# Substitutions in a minibinder against an ESAT-6-like protein

The starting design is a 79-residue minibinder that lays two helices along a largely helical ESAT-6-like protein from Bacillales.

Target: MKISIDYYRIMLQANRIADEAGNMKNKINQLDQFINQVRAAWAGPASETFIQKCEQLKQEMLQTQRKTVNLADSIKSVADHVRREDEEATQRTRRLRES

Starting design: MDRREAIRKVRALIEDLEESRKRINYKVDDVRPDLERAAPKDHGFPPILPDLRDFDSADRIARDARAFLKEVKEEPEAL

A model of the two together, with the target as the first chain:
């Protein structure tokens, strides 16, 4: 029985999406180090406001990173489900022929 | 690090994130038709994230940073 989806290509794209989440995590770490540098080198109300804005950006990047991981996992889960259903249908057909 | 460099770093991060969002959306669009065609209609496939618009406020942050740079006396800061 021919597989109805290109499982390999879909898993490859899901892994590439997961790689993007890894890249986001690295950039979040860079932003965190940057915030610490600003906090150490720059004092006053203006620096506090800038730091608060950078903290907001960091939280948005964290949310996006988590959403991207979940998206990659969801793509894999659906692809696995479709593959398993195709395998079960194939085994059922073989059982009927062999009985 | 001076304030101009700080603003440039934040904007560069925002731009990198926007490009990453575009790459993710392209990959999702590449696989969505196959998955939607093959998956049962009531499988409960989670919504694919087509747009990472969470970063719209990040552009606002960069603009706000530039504005306060004009309001505060500025000297280069070494790190």
């Amino acid at each position: 029985m021919k597989i109805s989806i290109d499982y390999y290509r879909i898993m490859l794209q899901a892994n590439r999406i997961a790689d993007e989440a890894g890249n986001m995590k690295n950039k979040i770490n860079q932003l965190d180090q940057f915030i610490n540098q600003v906090r150490a080198a720059w004092a006053g109300p203006a620096s506090e406001t800038f730091i608060q804005k950078c903290e907001q950006l960091k939280q948005e990047m964290l949310q996006t990173q988590r959403k991207t991981v979940n998206l990659a996992d969801s793509i894999k889960s659906v692809a696995d489900h479709v593959r398993r259903e195709d395998e079960e249908a194939t085994q059922r057909t073989r059982r009927l022929r062999e009985s | 690090m001076d304030r101009r460099e700080a603003i440039r770093k934040v904007r560069a991060l925002i731009e990198d994130l926007e490009e990453s969002r575009k790459r993710i959306n392209y990959k999702v669009d590449d696989v969505r038709p196959d998955l939607e065609r093959a998956a049962p209609k009531d499988h409960g496939f989670p919504p694919i994230l087509p747009d990472l618009r969470d970063f719209d406020s990040a552009d606002r942050i960069a603009r706000d940073a530039r504005a306060f740079l004009k309001e505060v006396k500025e000297e280069p800061e070494a790190l």

The binder's first helix sets Val10, Leu13 and Ile14 against a hydrophobic patch formed by target Leu31, Phe34, Phe50 and Leu57. Its Asp16, Arg23 and Asp30 form salt bridges with target Lys27, Glu20 and Arg9, respectively. The second helix runs back from target Leu71 to Trp42.

Every structure and effect on binding described here is computed, not measured. Each design makes substitutions in the baseline, the best binder so far.

## Arg37 to Leu, Pro46 to Gln

This design ranks worse than the start. Leu37, late in the first helix, reaches target Ile5, but loop residue Gln46 loses proline's contact with target Ser74. Removing a rigid proline may also loosen the loop.

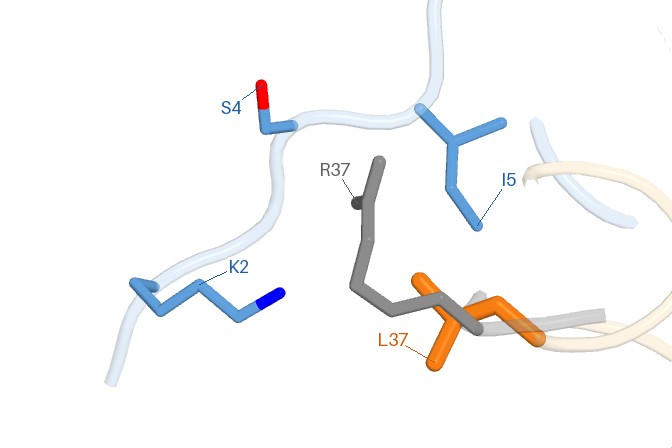
Arg37 to Leu, with the old side chain gray, the new one orange, and target Lys2, Ser4 and Ile5 blue. In every panel, a dashed line is a polar contact in that particular model; the discussion ignores those that don't recur across predictions.

## Arg23 to Pro, Leu35 to Phe, Phe68 to Tyr

Predicted affinity is lower. The binder docks differently, with residues 35 and 68 roughly trading target patches. Pro23 forfeits the salt bridge to target Glu20 and, lacking a backbone amide hydrogen, may disrupt the first helix.

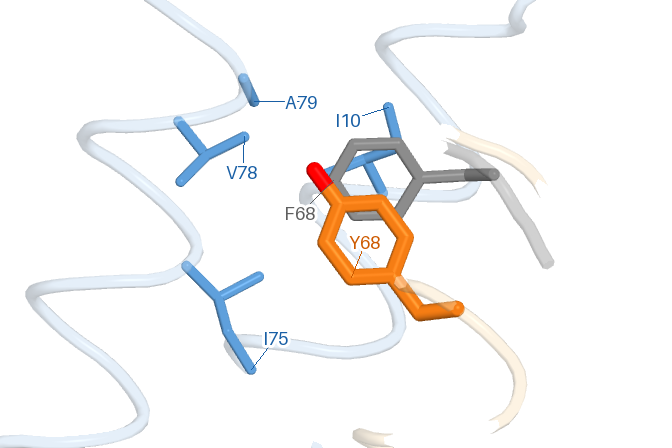
Phe68 to Tyr near target Ile10, Ile75, Val78 and Ala79, with the old binder superposed on the new pose.

## Asp30 to Glu, Leu35 to Ile

The pair ranks far worse, and the binder cannot be placed reliably. In the baseline, Asp30 bonds to target Arg9 and Gln13, while Leu35 fills an aliphatic patch. Extra length or altered branching could spoil either fit.

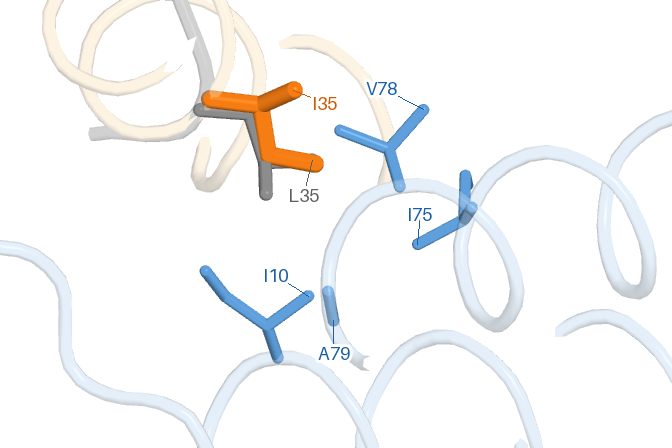
Leu35 to Ile beside target Ile10, Ile75, Val78 and Ala79.

## Leu17 to Val, Asp34 to Thr, Asp51 to Arg

This design outperforms the start in silico and becomes the baseline. On the first helix, Val17 trades target Met24 for Lys27 and Met61, and Thr34 settles against target Ile5 and Ile10, hydrophobic neighbours that plausibly suit it better than aspartate. On the second, Arg51 reaches where aspartate did not, hydrogen-bonding to target Ser74 and the Asn70 backbone. The individual contributions cannot be separated.

The pose also shifts, bringing binder Leu52 and Phe55 onto target Leu71, and binder Leu69 onto target Phe50, Lys53, Cys54 and Leu57.

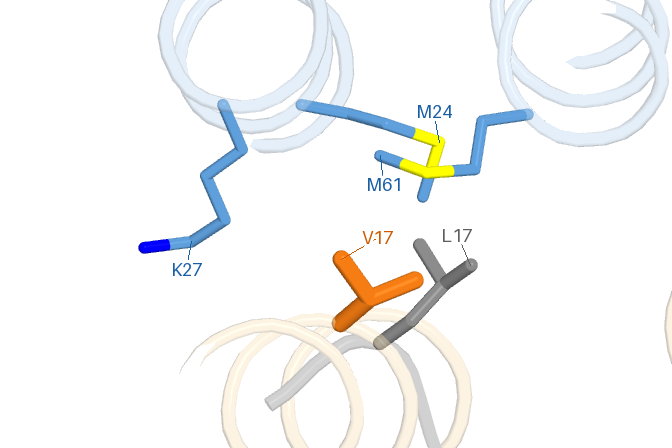
Leu17 to Val among target Met24, Lys27 and Met61.

## Lys27 to Leu, Phe55 to Ala

These substitutions are predicted to weaken binding. Binder Leu27 keeps target Arg16 and Ile17 but loses Gln13. Ala55 cannot cover target Thr68 and Leu71 as the ring does, so lost packing is a likely cost.

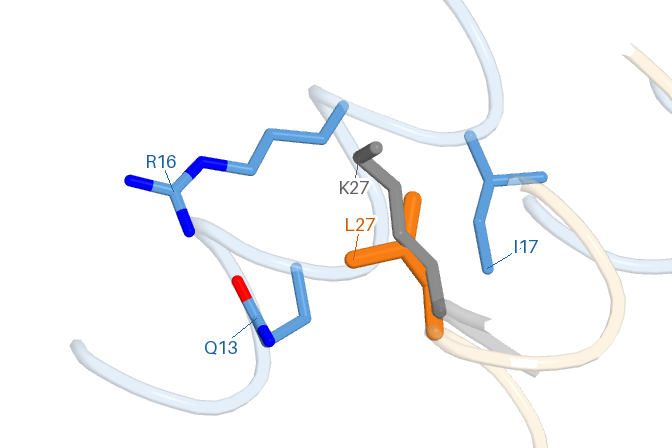
Binder Lys27 to Leu beside target Gln13, Arg16 and Ile17.

## Ile14 to Val, Leu52 to Ala, Phe68 to Tyr

Predicted affinity is much lower. Val14 still meets target Leu57, and Tyr68 keeps target Lys53 while losing Thr49. Ala52 lets go of target Leu71 and binder Ile48 loses target Ser74 and Ile75, suggesting that the start of the second helix loosens.

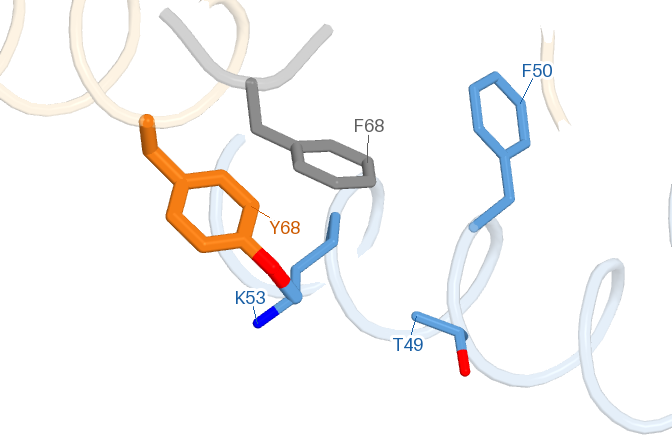
Phe68 to Tyr near target Thr49, Phe50 and Lys53.

## Ile61 to Leu, Leu69 to Ile

The design ranks about level with the baseline, which stays. As the pose shifts, Ile69 leaves the patch around target Phe50 and Leu61 moves in from target Glu60. One leucine apparently stands in for another.

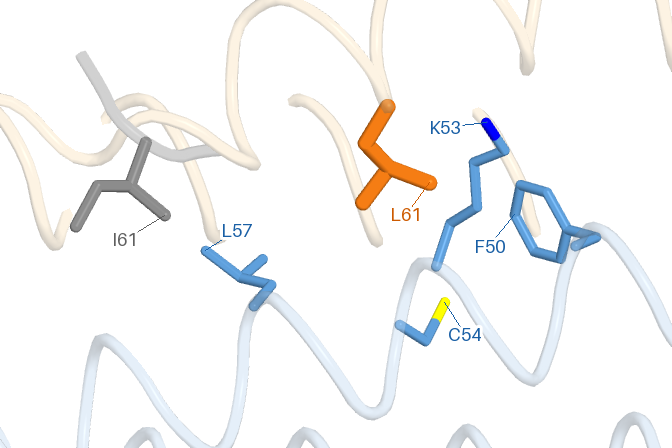
Ile61 to Leu with target Phe50, Lys53, Cys54 and Leu57, the old binder superposed on the new pose.

## Ala58 to Gly, Ile61 to Met, Arg63 to Lys

Predicted affinity is essentially unchanged, and nothing is kept. Met61 gives up isoleucine's contact with target Glu60, while binder positions 58 and 63 only graze the target to begin with. This stretch of the second helix seems tolerant.

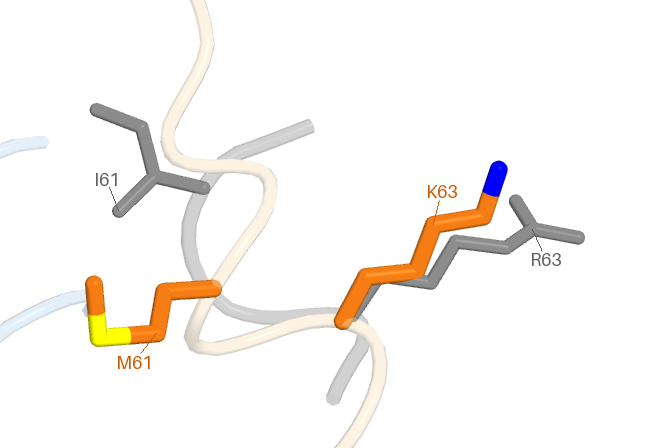
Ile61 to Met and Arg63 to Lys, the old binder superposed on the new pose, with no target residue close enough to draw.

## Arg3 to Phe, Leu52 to Phe, Leu69 to Tyr

This combination is inferior by the score. Binder residue 3 moves from target Trp42 to Phe50, and both former leucine positions lose their partners. The rings may fit poorly where leucine sits, and here nothing evidently compensates.

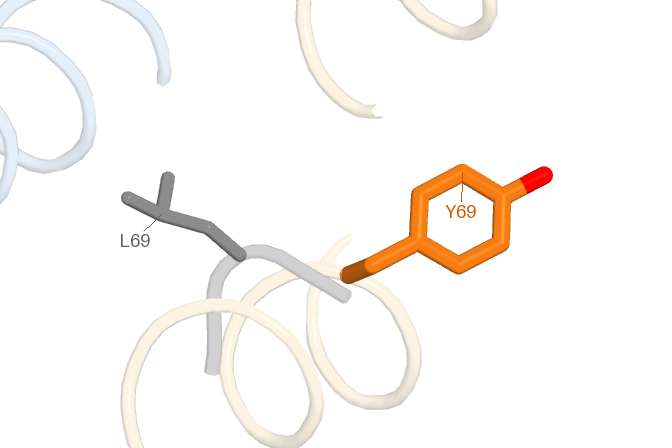
Leu69 to Tyr, the old binder superposed on the new pose, with no target residue within drawing range.

## Val10 to Met, Asp30 to Asn, Val31 to Leu

The design underperforms in silico. Met10 reaches further across the hydrophobic patch, and Leu31 exchanges target Ile10 for Ile75. Neutral Asn30, however, loses the salt bridge to target Arg9 and the hydrogen bond to Gln13, which may outweigh any added packing.

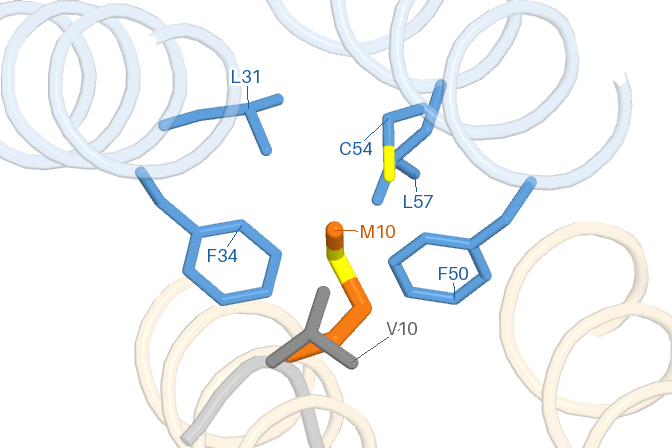
Val10 to Met among target Leu31, Phe34, Phe50, Cys54 and Leu57.

## Ile48 to Tyr, Ala62 to Phe

The ranking hardly moves, so the baseline stands. Neither ring holds the target, whereas Ile48 meets target Ser74, Ile75 and Val78, and Ala62 meets target Glu60. In the shifted pose, new contacts from binder Leu13 and Val31 may offset the losses.

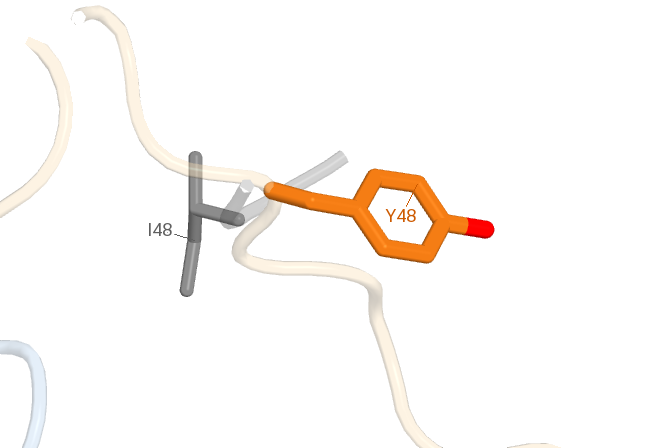
Ile48 to Tyr, the old binder superposed on the new pose, with no target residue near enough to show.

## Arg3 to Trp, Val31 to Ser, Ala58 to Asp

Predicted binding weakens. Trp3 lies against target Trp42 and Phe50, and Asp58 gains a salt bridge to target Lys67, yet these additions do not suffice. Ser31 hydrogen-bonds to target Gln13 but abandons Ile10, a possible cost, though the contacts give no clear explanation.

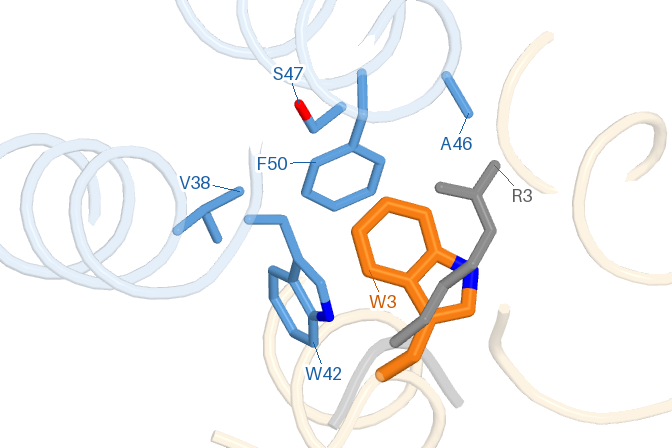
Arg3 to Trp near target Val38, Trp42, Ala46, Ser47 and Phe50.

## Val10 to Phe, Ile24 to Leu, Leu52 to His

This design ranks worse than the baseline. Phe10 spreads across the hydrophobic patch, but binder Leu13 and Ile14 lose contacts, perhaps through crowding. Leu24 trades target Glu20 for Ile17, and the more polar His52 leaves target Leu71.

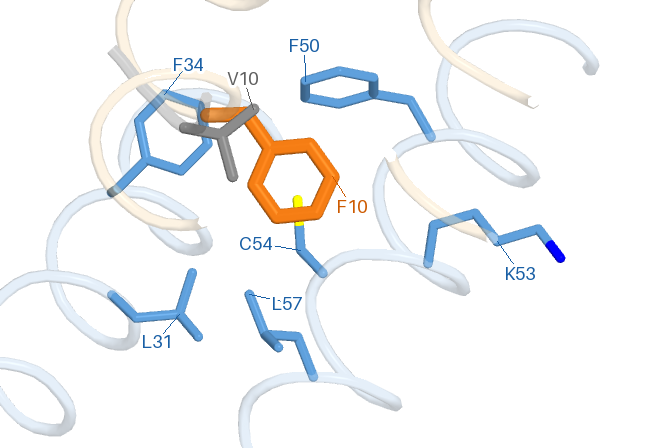
Val10 to Phe among target Leu31, Phe34, Phe50, Lys53, Cys54 and Leu57.

## Asp16 to Gln, Arg51 to Glu, Leu69 to Met

Predicted affinity falls sharply. Gln16 keeps a hydrogen bond to target Lys27 in place of the salt bridge. Glu51, whose carboxylate cannot donate hydrogen bonds, loses target Asn70 and Ser74, and Met69 leaves the target Phe50 patch. The damage probably accumulates across both helices.

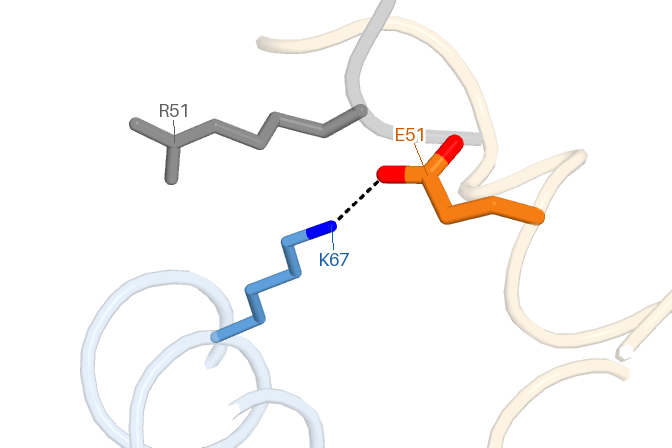
Arg51 to Glu near target Lys67, the old binder superposed on the new pose.

## Leu52 to Arg, Ile61 to Thr, Phe68 to Tyr

The result is far inferior by the score, with a placement too uncertain to yield contacts. Putting a charge where binder Leu52 covers target Leu71 is a plausible cause, although Tyr68 also recurs in poorly ranked designs.

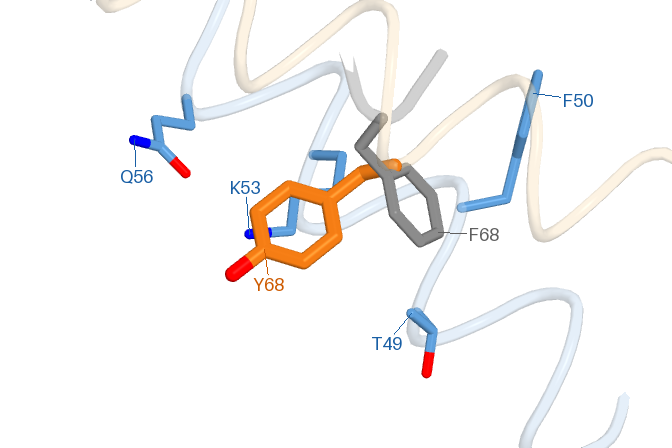
Phe68 to Tyr near target Thr49, Phe50, Lys53 and Gln56, the variant superposed on the baseline pose.

## Asp42 to His, Ile61 to Ser

This pair is predicted to strengthen binding, and both substitutions are kept. In the binder's loop, His42 brushes target His81, Val82 and Glu85, where aspartate makes no lasting contact; removing a negative charge near Glu85 may help. Small, polar Ser61 only grazes target Glu60. The firmer gains lie elsewhere, as binder Ala6, Ile7 and Lys9 engage target Val38, Trp42 and Gln37, so local contacts explain little.

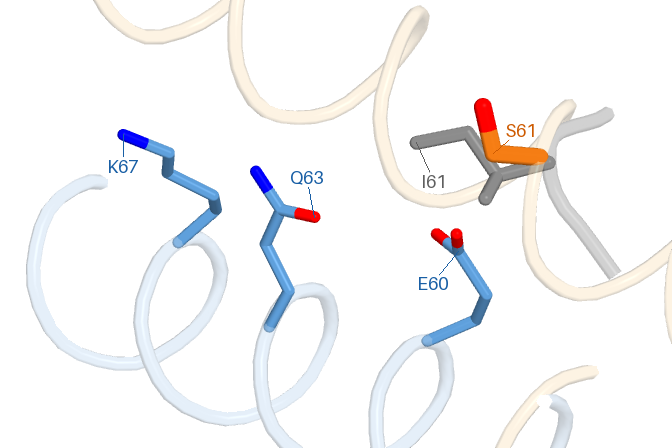
Ile61 to Ser near target Glu60, Gln63 and Lys67.

## The final design

The best design carries Leu17 to Val, Asp34 to Thr, Asp42 to His, Asp51 to Arg and Ile61 to Ser. It ranks far better than the start, and its interface is predicted with confidence.

Final design: MDRREAIRKVRALIEDVEESRKRINYKVDDVRPTLERAAPKHHGFPPILPRLRDFDSADRSARDARAFLKEVKEEPEAL

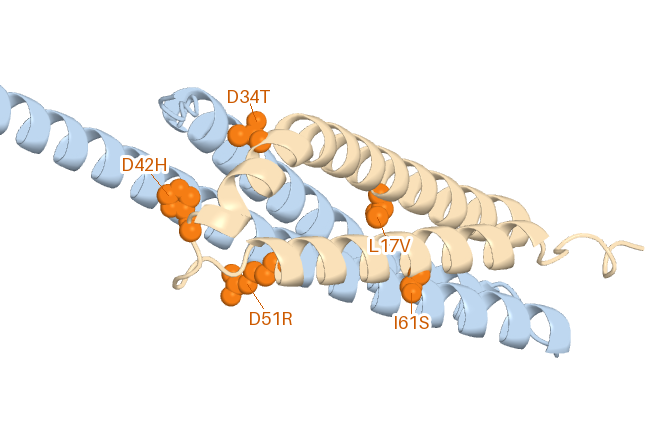
The final complex, with the target pale blue, the binder pale orange and the substituted side chains as orange spheres.

## What this target wants from a binder

The predictions favor a long hydrophobic seam edged by polar bonds, although substitutions always come in groups here, so each position's role is inferred. On the binder's first helix, they favor modest aliphatic side chains: Val10, Leu13 and Ile14 around target Leu31 and Phe34, Val17 by target Met61, and Val31 and Leu35 at target Ile10 and Ile75, with uncharged Thr34 alongside. Binder Asp16, Arg23 and Asp30 supply charges complementary to target Lys27, Glu20 and Arg9.

On the second helix, they favor a long hydrogen-bond donor, Arg51, at target Asn70 and Ser74, with binder Leu52 and Phe55 covering target Leu71. A leucine suits the patch at target Phe50 and Cys54. Binder position 61 is more forgiving, and the loop accepts histidine at 42.

The predictions disfavor designs that replace Leu52, shrink Phe55, alter Asp16 or Asp30, put proline mid-helix or place tyrosine at 68. Bulk is no shortcut either: larger residues at binder position 10 touch more of the target, yet those designs have lower predicted affinity.